# Reshaping a minibinder against LptE

A phenylalanine sits in a loop of LptE, the LPS-assembly lipoprotein of Gammaproteobacteria, just after a lysine and an arginine. Our 94-residue helical minibinder is modelled against this loop and the nearby strands and helices. Every structure and outcome here is a computed prediction, and nothing is measured.

Target: MKFKLFSLLLVSSLITACGFKLKGQYYLPDSLKSIYVTSDKRFSPLRTQLEKRLRQNQVIILDSLSDNKAQLNVLPESFQRRTLSLFPNGQIAEYELIYIASYQVLLPNKKPQRYTVELSREFQDDPNNALAKDRERALILSELRVIASDRILSQLIMIK

Starting binder: SYARVLEILRQYFEQYKDDEEVAQFALGRILMLRRIAEREGADEELLRRIEEAIRRALAVLGLDYEEADDYADAEEIDEEEQYRVYRQLERAAQ

Predicted complex (target, then binder):
Amino acid sequence: MKFKLFSLLLVSSLITACGFKLKGQYYLPDSLKSIYVTSDKRFSPLRTQLEKRLRQNQVIILDSLSDNKAQLNVLPESFQRRTLSLFPNGQIAEYELIYIASYQVLLPNKKPQRYTVELSREFQDDPNNALAKDRERALILSELRVIASDRILSQLIMIK
Amino acid sequence: SYARVLEILRQYFEQYKDDEEVAQFALGRILMLRRIAEREGADEELLRRIEEAIRRALAVLGLDYEEADDYADAEEIDEEEQYRVYRQLERAAQ
């Protein structure tokens, strides 16, 4: 009896997989399967990371804009601070690092749509280790760009 | 004076020059120091020493000057925060 039940579960799993593939779209809507990516800044580490994530999800990155193709424009990013606490001597002890990524999607025959991603990290400062903490902030920015590119991908899936 | 900050950053670069990520970070901070020093009207000898450190770092990393400027432009760090970091470095060196 257990063998027959196990076989039914295996067959059900295969049917589900076939049905999923027959719908033809795993990652992004058809309108975004090939996309022209631009950025307002000439060098954009966020754009570079986003293009990597798009390619990993089977998106074709076009070399130029063509008629009836979508465009994604990466806007300038923001990396800000908000003080959370002070040491007894009044120096900043903790702050929130706030990262904001913005982008626009232009679909054929539609007006541009603007989207944002906001991420934050708490940061423990150490005035006696200024260079090491400065490097840690740079690494956090790099990590937040990776997370933001994944979040942008998730937002793109929901665009009609 | 930013001469002491430059020496700290230069020594940090030389200590870690075999670690590409750390060396690139250090170059970026020397480039930011140049921007700040130029705006504040630092003397020509200091600016020459900063440029020499930049050229050294570019040679070690195999970057050209245009690539280095692109990295500096991609930094979204507030200059006021970088002022604070450099003053902390200066105080720690005393």
């Amino acid at each position: 009896m257990k063998f027959k039940l196990f076989s039914l579960l295996l067959v059900s799993s295969l049917i589900t997989a076939c049905g999923f593939k027959l719908k033809g779209q795993y990652y992004l809507p058809d309108s975004l399967k090939s996309i022209y990516v631009t950025s307002d800044k000439r060098f954009s580490p966020l754009r570079t990371q986003l293009e990597k994530r798009l390619r990993q999800n089977q998106v074709i990155i076009l070399d130029s804009l063509s008629d009836n193709k979508a465009q994604l424009n990466v806007l300038p990013e923001s990396f800000q601070r908000r003080t959370l606490s002070l040491f007894p001597n009044g120096q900043i002890a903790e702050y929130e690092l706030i990262y904001i990524a913005s982008y626009q999607v232009l679909l054929p025959n539609k007006k541009p749509q603007r989207y944002t991603v906001e991420l934050s990290r708490e940061f423990q400062d150490d005035p006696n280790n200024a260079l090491a903490k400065d490097r840690e902030r740079a690494l956090i920015l790099s990590e937040l760009r990776v997370i933001a590119s994944d979040r942008i991908l998730s937002q793109l899936i929901m665009i009609k | 004076s930013y001469a002491r900050v430059l020496e700290i950053l230069r020594q940090y670069f030389e200590q870690y020059k075999d670690d590409e990520e750390v060396a690139q970070f250090a170059l970026g901070r020397i480039l930011m120091l140049r921007r700040i020093a130029e705006r504040e009207g630092a003397d020509e000898e200091l600016l020459r020493r900063i440029e020499e450190a930049i050229r050294r770092a570019l040679a070690v990393l195999g970057l050209d000057y245009e690539e280095a400027d692109d990295y500096a432009d991609a930094e979204e760090i507030d200059e006021e925060e970088q002022y604070r970091v450099y003053r902390q470095l200066e105080r720690a060196a005393q």

Each trial modifies the best design so far and is compared with it. Substituted residues are always the binder's.

## Trial 1: Phe25→Leu, Glu81→Arg, Arg91→Lys

Phe25 rests on target Leu131, Asp134, Arg135 and Ala138. Glu81 pairs with target Arg81 and Arg137, while Arg91 grazes target Gln91. Does predicted binding drop?

Result: Yes, steeply. No reliable pose emerges. Placing arginine among arginines may cause repulsion.

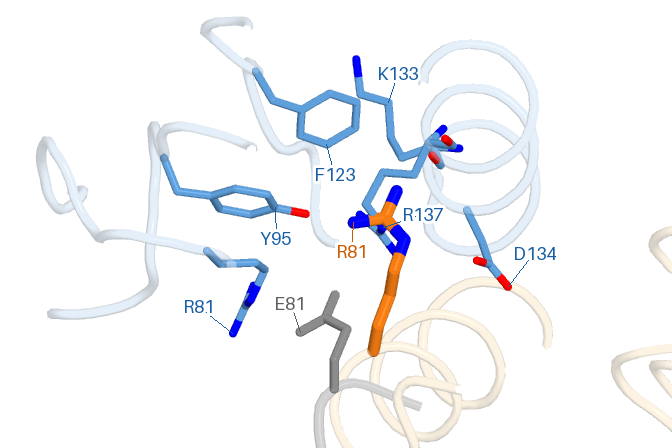
Glu81→Arg overlaid on the earlier pose near target Arg81 and Arg137, with the old side chain gray, the new orange and target residues blue. Here and below, any dashes link polar atoms that lie close in one sampled model; the text counts only contacts that most of the models share.

## Trial 2: Ala74→Ser, Glu75→Leu, Ile77→Leu

Ala74 touches target Pro45 and hydrogen-bonds through its backbone to target Arg145. The others lack steady contacts. Does the modelled binder become less sticky?

Result: No, stickier, and all three carry forward. Ser74 keeps alanine's contacts. Both leucines brush target Arg137, and Leu75 also reaches target Ala138 and Leu141, perhaps adding nonpolar cover.

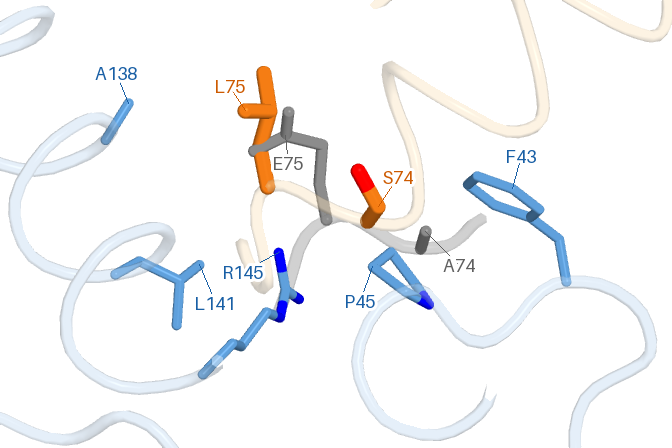
Ala74→Ser and Glu75→Leu near target Pro45, Ala138, Leu141 and Arg145.

## Trial 3: Tyr2→Phe, Phe25→Met

Tyr2 has no steady partner; Phe25 lies against target Asp134, Arg135 and Ala138. Is this pair predicted to harm or help?

Result: Very harmful, apparently. The model cannot place the binder confidently, leaving the cause unclear.

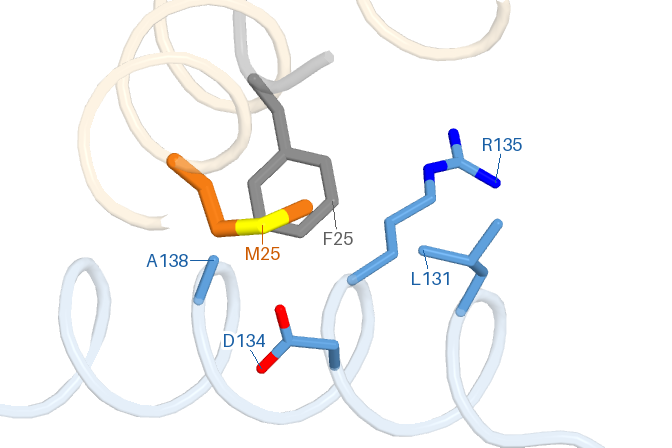
Phe25→Met near target Asp134, Arg135 and Ala138.

## Trial 4: Tyr12→Phe, Gln24→Leu

Tyr12 leans on target Leu131, while Gln24 makes no lasting contact. Is the modelled binder now stickier?

Result: No, far less sticky. Phe12 still meets target Leu131 and Leu24 finds no partner. Binder Leu9 and Val22 lose their packing, though the contacts do not reveal why.

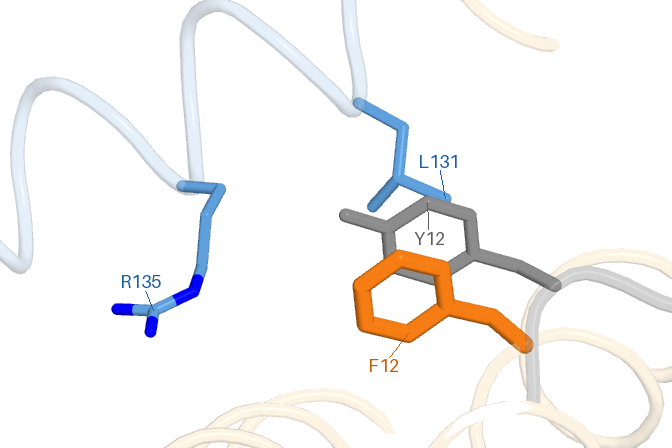
Tyr12→Phe beside target Leu131 and Arg135.

## Trial 5: Leu75→Ala, Leu77→Glu

Both leucines skim target Arg137, and Leu75 also grazes target Ala138 and Leu141. Is the effect on predicted affinity positive, negative or null?

Result: Strongly negative. Neither replacement holds a contact, and binder Ser74 loses its backbone hydrogen bond. The leucines may help seat this segment.

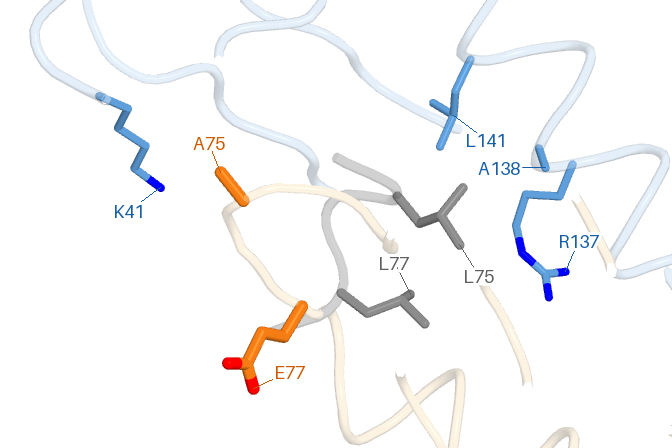
Leu75→Ala and Leu77→Glu near target Lys41, Arg137, Ala138 and Leu141.

## Trial 6: Asp70→Trp, Leu89→Tyr

Asp70 pairs with target Arg42 and touches target Phe43. Leu89 sits on target Ala130 and Leu131. What happens to predicted binding?

Result: It is badly impaired. The pose shifts, Trp70 only grazes the loop, and Tyr89 trades target Ala130 for a hydrogen bond to target Asp134. Losing the salt bridge probably contributes.

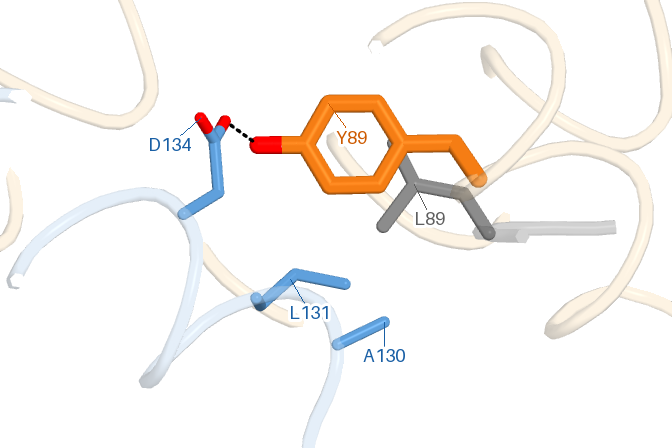
Leu89→Tyr near target Ala130, Leu131 and Asp134.

## Trial 7: Asp73→Tyr, Leu89→Phe

Asp73 has no steady contact; Leu89 covers target Ala130 and Leu131. Does computed binding drop?

Result: Yes, sharply, although Tyr73 reaches target Phe43 and Pro45. Phe89, like tyrosine, leaves target Ala130 for Asp134, suggesting that rings fit poorly here.

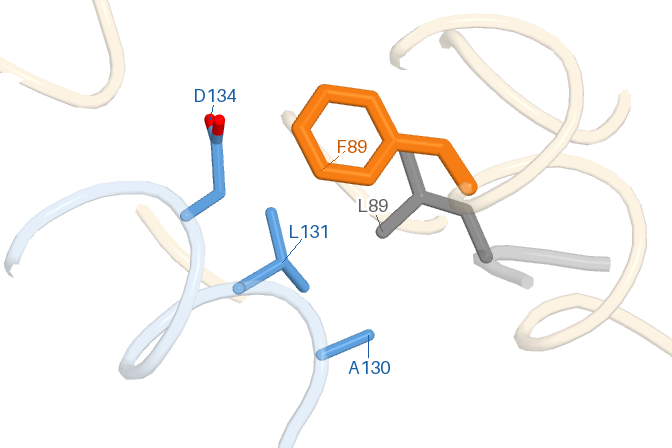
Leu89→Phe near target Ala130, Leu131 and Asp134.

## Trial 8: Arg29→Glu, Glu66→Asp, Asp73→Leu

Arg29 forms a salt bridge with target Asp134, close to target Arg137. Glu66 pairs with target Arg42, and Asp73 is unengaged. Is the binder predicted to become less sticky?

Result: Yes, much less. No dependable pose remains. Glu29 would face an acid, and the shorter Asp66 might miss its partner.

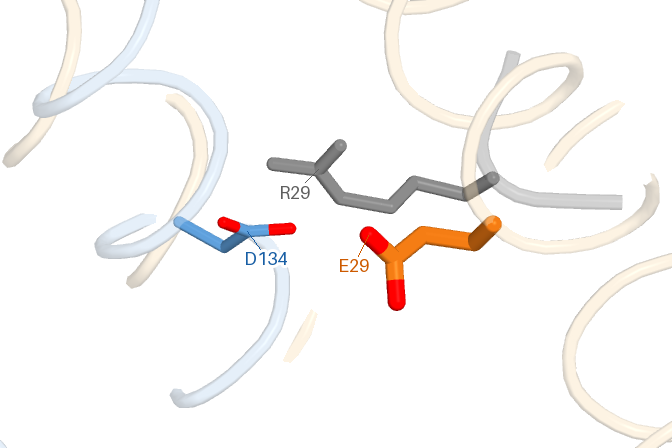
Arg29→Glu overlaid on the earlier pose beside target Asp134.

## Trial 9: Glu21→Arg, Tyr71→Lys, Arg84→Val

Glu21 grazes target Arg135, Tyr71 has no steady partner, and Arg84 lies against target Arg81. Harmful or helpful, in the prediction?

Result: Very harmful, apparently, with no trustworthy pose. Two new positive charges may sit badly against this arginine-rich surface.

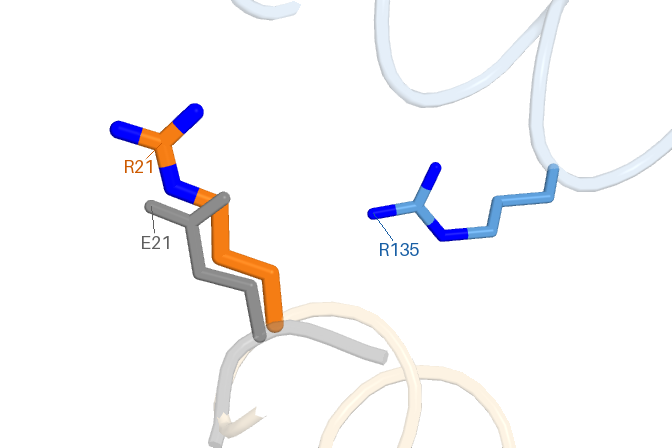
Glu21→Arg overlaid on the earlier pose near target Arg135.

## Trial 10: Tyr12→Phe, Glu76→Arg

Tyr12 contacts target Leu131, and Glu76 pairs with target Lys41. Do these substitutions make the modelled binder stickier?

Result: No, far less sticky. The binder shifts, Phe12 spreads onto target Asp134 and Arg135, and Arg76 meets target Ser78. The broken salt bridge is a plausible cost, though Phe12 has now featured in two setbacks.

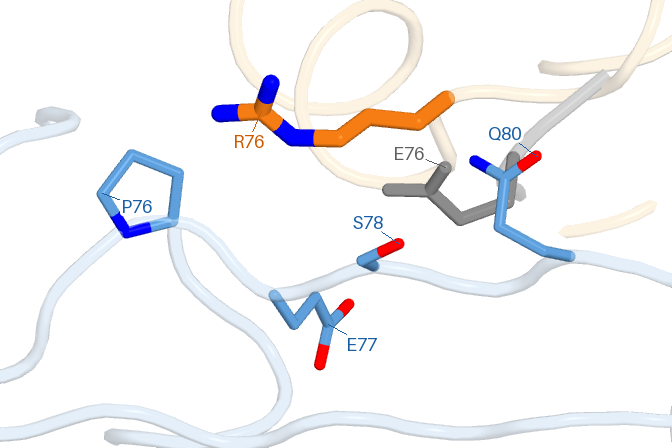
Glu76→Arg near target Glu77, Ser78 and Gln80, with the old binder overlaid on the new pose.

## Trial 11: Leu9→His, Arg29→Glu, Glu81→Asn

Leu9 touches target Leu131. Arg29 and Glu81 pair with target Asp134 and Arg81, respectively. Is the effect on computed affinity positive, negative or null?

Result: Strongly negative. The model settles on no convincing pose, plausibly because both charge pairings are removed.

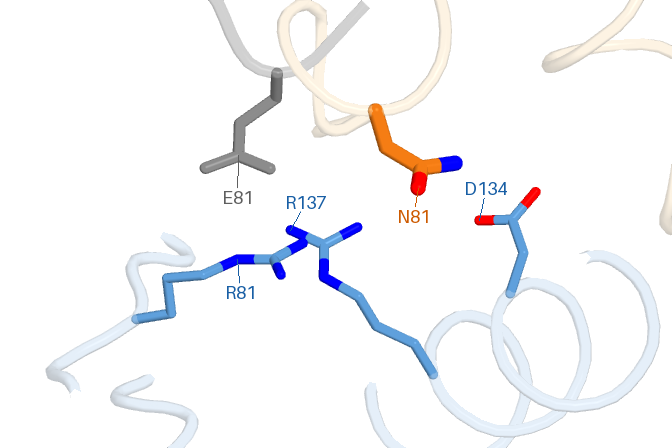
Glu81→Asn overlaid on the earlier pose near target Arg81, Asp134 and Arg137.

## Trial 12: Gln24→Leu, Phe25→Met

Gln24 lacks a steady contact; Phe25 rests on target Asp134, Arg135 and Ala138. What do these do to predicted binding?

Result: They improve it, and both carry forward. In a different pose, Leu24 packs against target Phe43, and Met25 against target Asp134, Arg137 and Ala138. Each fared poorly with another partner, so flexible methionine may permit the arrangement that brings leucine to the ring.

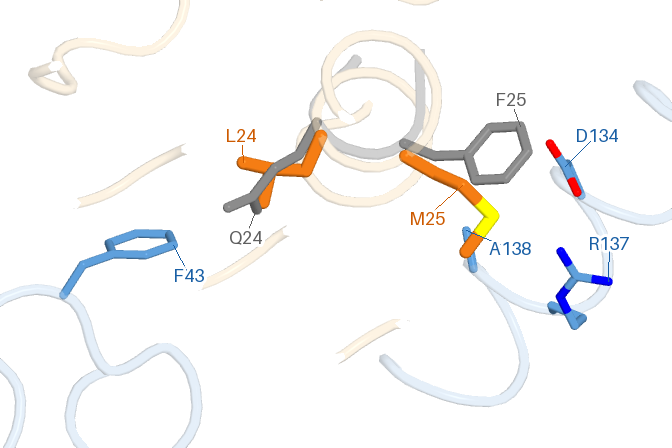
Gln24→Leu and Phe25→Met near target Phe43 and Ala138, with the old binder overlaid on the new pose.

## Trial 13: Asp64→Glu, Glu76→Gln, Gln88→Arg

Asp64 now pairs with target Arg42, and Glu76 skims target Phe79, Gln80 and Arg81. Gln88 lies on target Pro127, Asn128 and Ala130, hydrogen-bonding to the Asn128 backbone. Does predicted binding drop?

Result: Yes, greatly. No credible pose is found. Arg88 may crowd that loop, but the cause cannot be isolated.

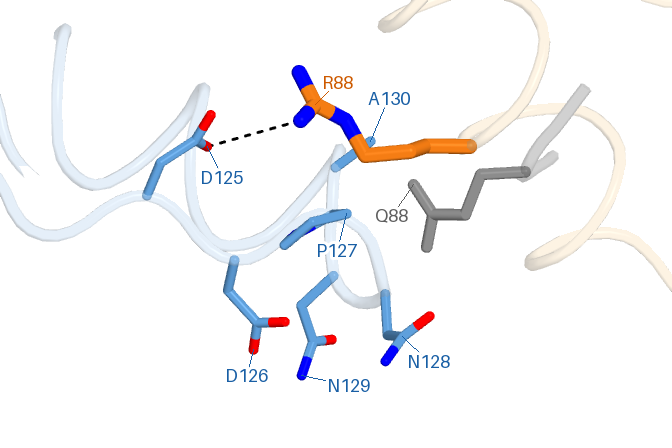
Gln88→Arg near target Pro127, Asn128 and Ala130.

## Trial 14: Leu9→Gln, Glu66→Asp, Glu76→Asp

Leu9 grazes target Leu131, Glu66 target Arg42, and Glu76 the target strand around Gln80. Does the modelled binder become less sticky?

Result: Yes, less sticky. Asp76 gains backbone hydrogen bonding with target Arg81, but Gln9 and Asp66 lose touch, and binder Leu89 leaves target Leu131. Lost nonpolar packing may outweigh the gain.

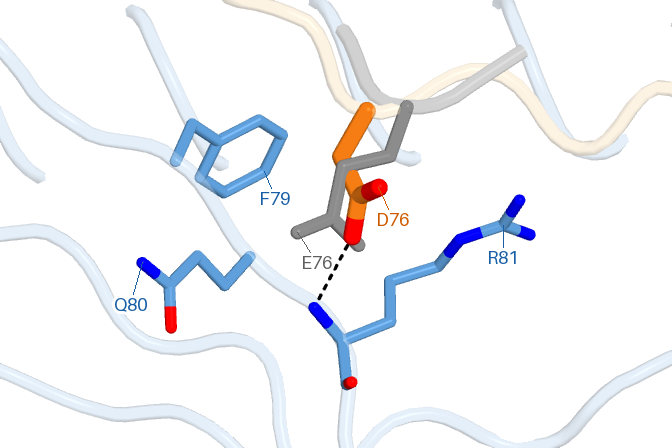
Glu76→Asp beside target Phe79, Gln80 and Arg81.

## Trial 15: Glu67→Met, Val85→Trp

Glu67 lies against target Arg42 and Phe43, forming a salt bridge with the arginine. Val85 touches target Ala130. Is this predicted to harm or help?

Result: Helpful, apparently, and both carry forward. Met67 keeps the packing without the charge, Trp85 spans target Ala130, Leu131 and Asp134, and binder Tyr12 gains a hydrogen bond to Asp134. Greater nonpolar burial is a likely reason, though neither substitution is tested alone.

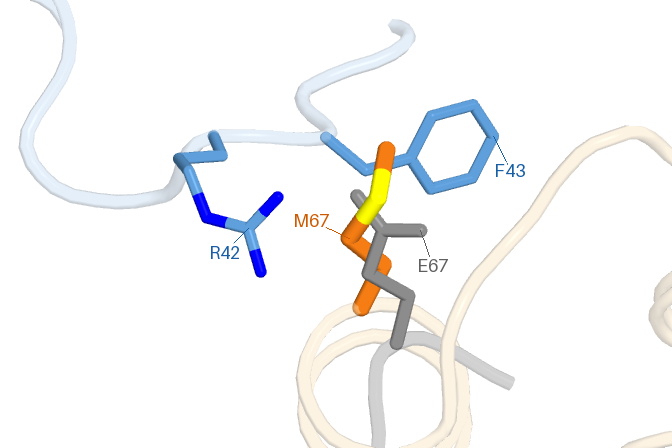
Glu67→Met beside target Arg42 and Phe43.

## Trial 16: Tyr12→Gln, Asp70→Gln, Glu81→Gln

Tyr12 covers target Leu131 and hydrogen-bonds to target Asp134 and the Arg135 backbone. Asp70 pairs with target Lys41, and Glu81 with target Arg81. Is the modelled binder now stickier?

Result: No, far less sticky, and its placement becomes uncertain. Glutamine supplies neither ring nor charge, which probably explains the loss.

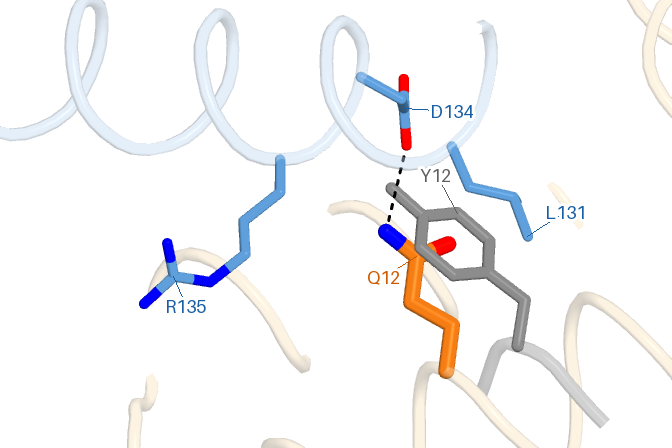
Tyr12→Gln near target Leu131, Asp134 and Arg135.

## Trial 17: Arg29→Asn, Glu81→Leu, Arg91→Glu

Arg29 pairs with target Asp134, Glu81 pairs with target Arg81, and Arg91 brushes target Gln91. Is the effect on predicted affinity positive, negative or null?

Result: Strongly negative. Asn29 hydrogen-bonds to target Asp134, Leu81 meets target Arg81 and Ile92, and Glu91 holds no contact. Neutral contacts seem poor replacements for these salt bridges.

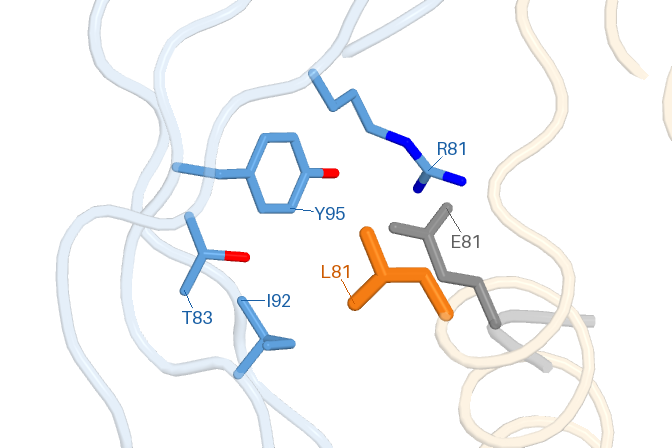
Glu81→Leu near target Arg81, Ile92 and Tyr95.

## What LptE wants from a binder

The best design overall comes from trial 15, with predicted binding far better than the start's. It carries Gln24→Leu, Phe25→Met, Glu67→Met, Ala74→Ser, Glu75→Leu, Ile77→Leu and Val85→Trp.

Final binder: SYARVLEILRQYFEQYKDDEEVALMALGRILMLRRIAEREGADEELLRRIEEAIRRALAVLGLDYEMADDYADSLELDEEEQYRWYRQLERAAQ

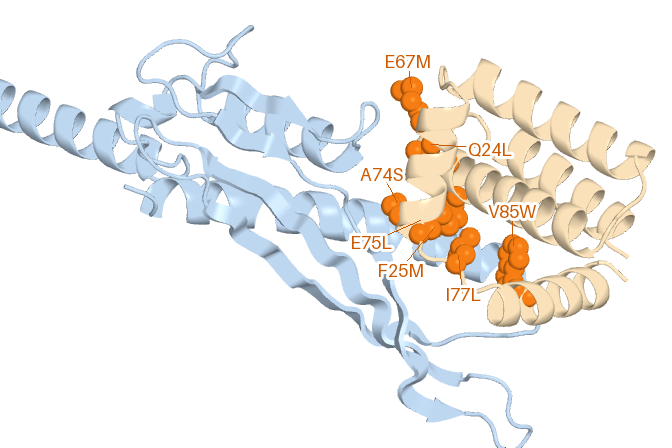
The final complex, with the target pale blue, the binder pale orange and side chains that differ from the start as orange spheres.

The predictions favor nonpolar cover on two patches. Target Phe43 takes binder Leu24, Leu63, Met67 and Tyr71. The target helix around Leu131 takes binder Tyr12, Met25, Trp85 and Leu89, with the tyrosine also hydrogen-bonding. Binder residues 74 to 76 add backbone hydrogen bonds to the target strand at Phe79 and Arg81.

Around these, the predictions favor complementary charges: binder Arg29 for target Asp134, and binder acids at 21 for target Arg145, 64 and 66 for Arg42, 70 for Lys41, and 81 for Arg81.

They disfavor removing the charges at binder positions 29, 70 and 81, adding positive charge near the target's basic residues, replacing binder Tyr12, and putting rings at binder position 89. These lessons all come from combined substitutions, and a side chain that disappoints in one pairing can succeed in another.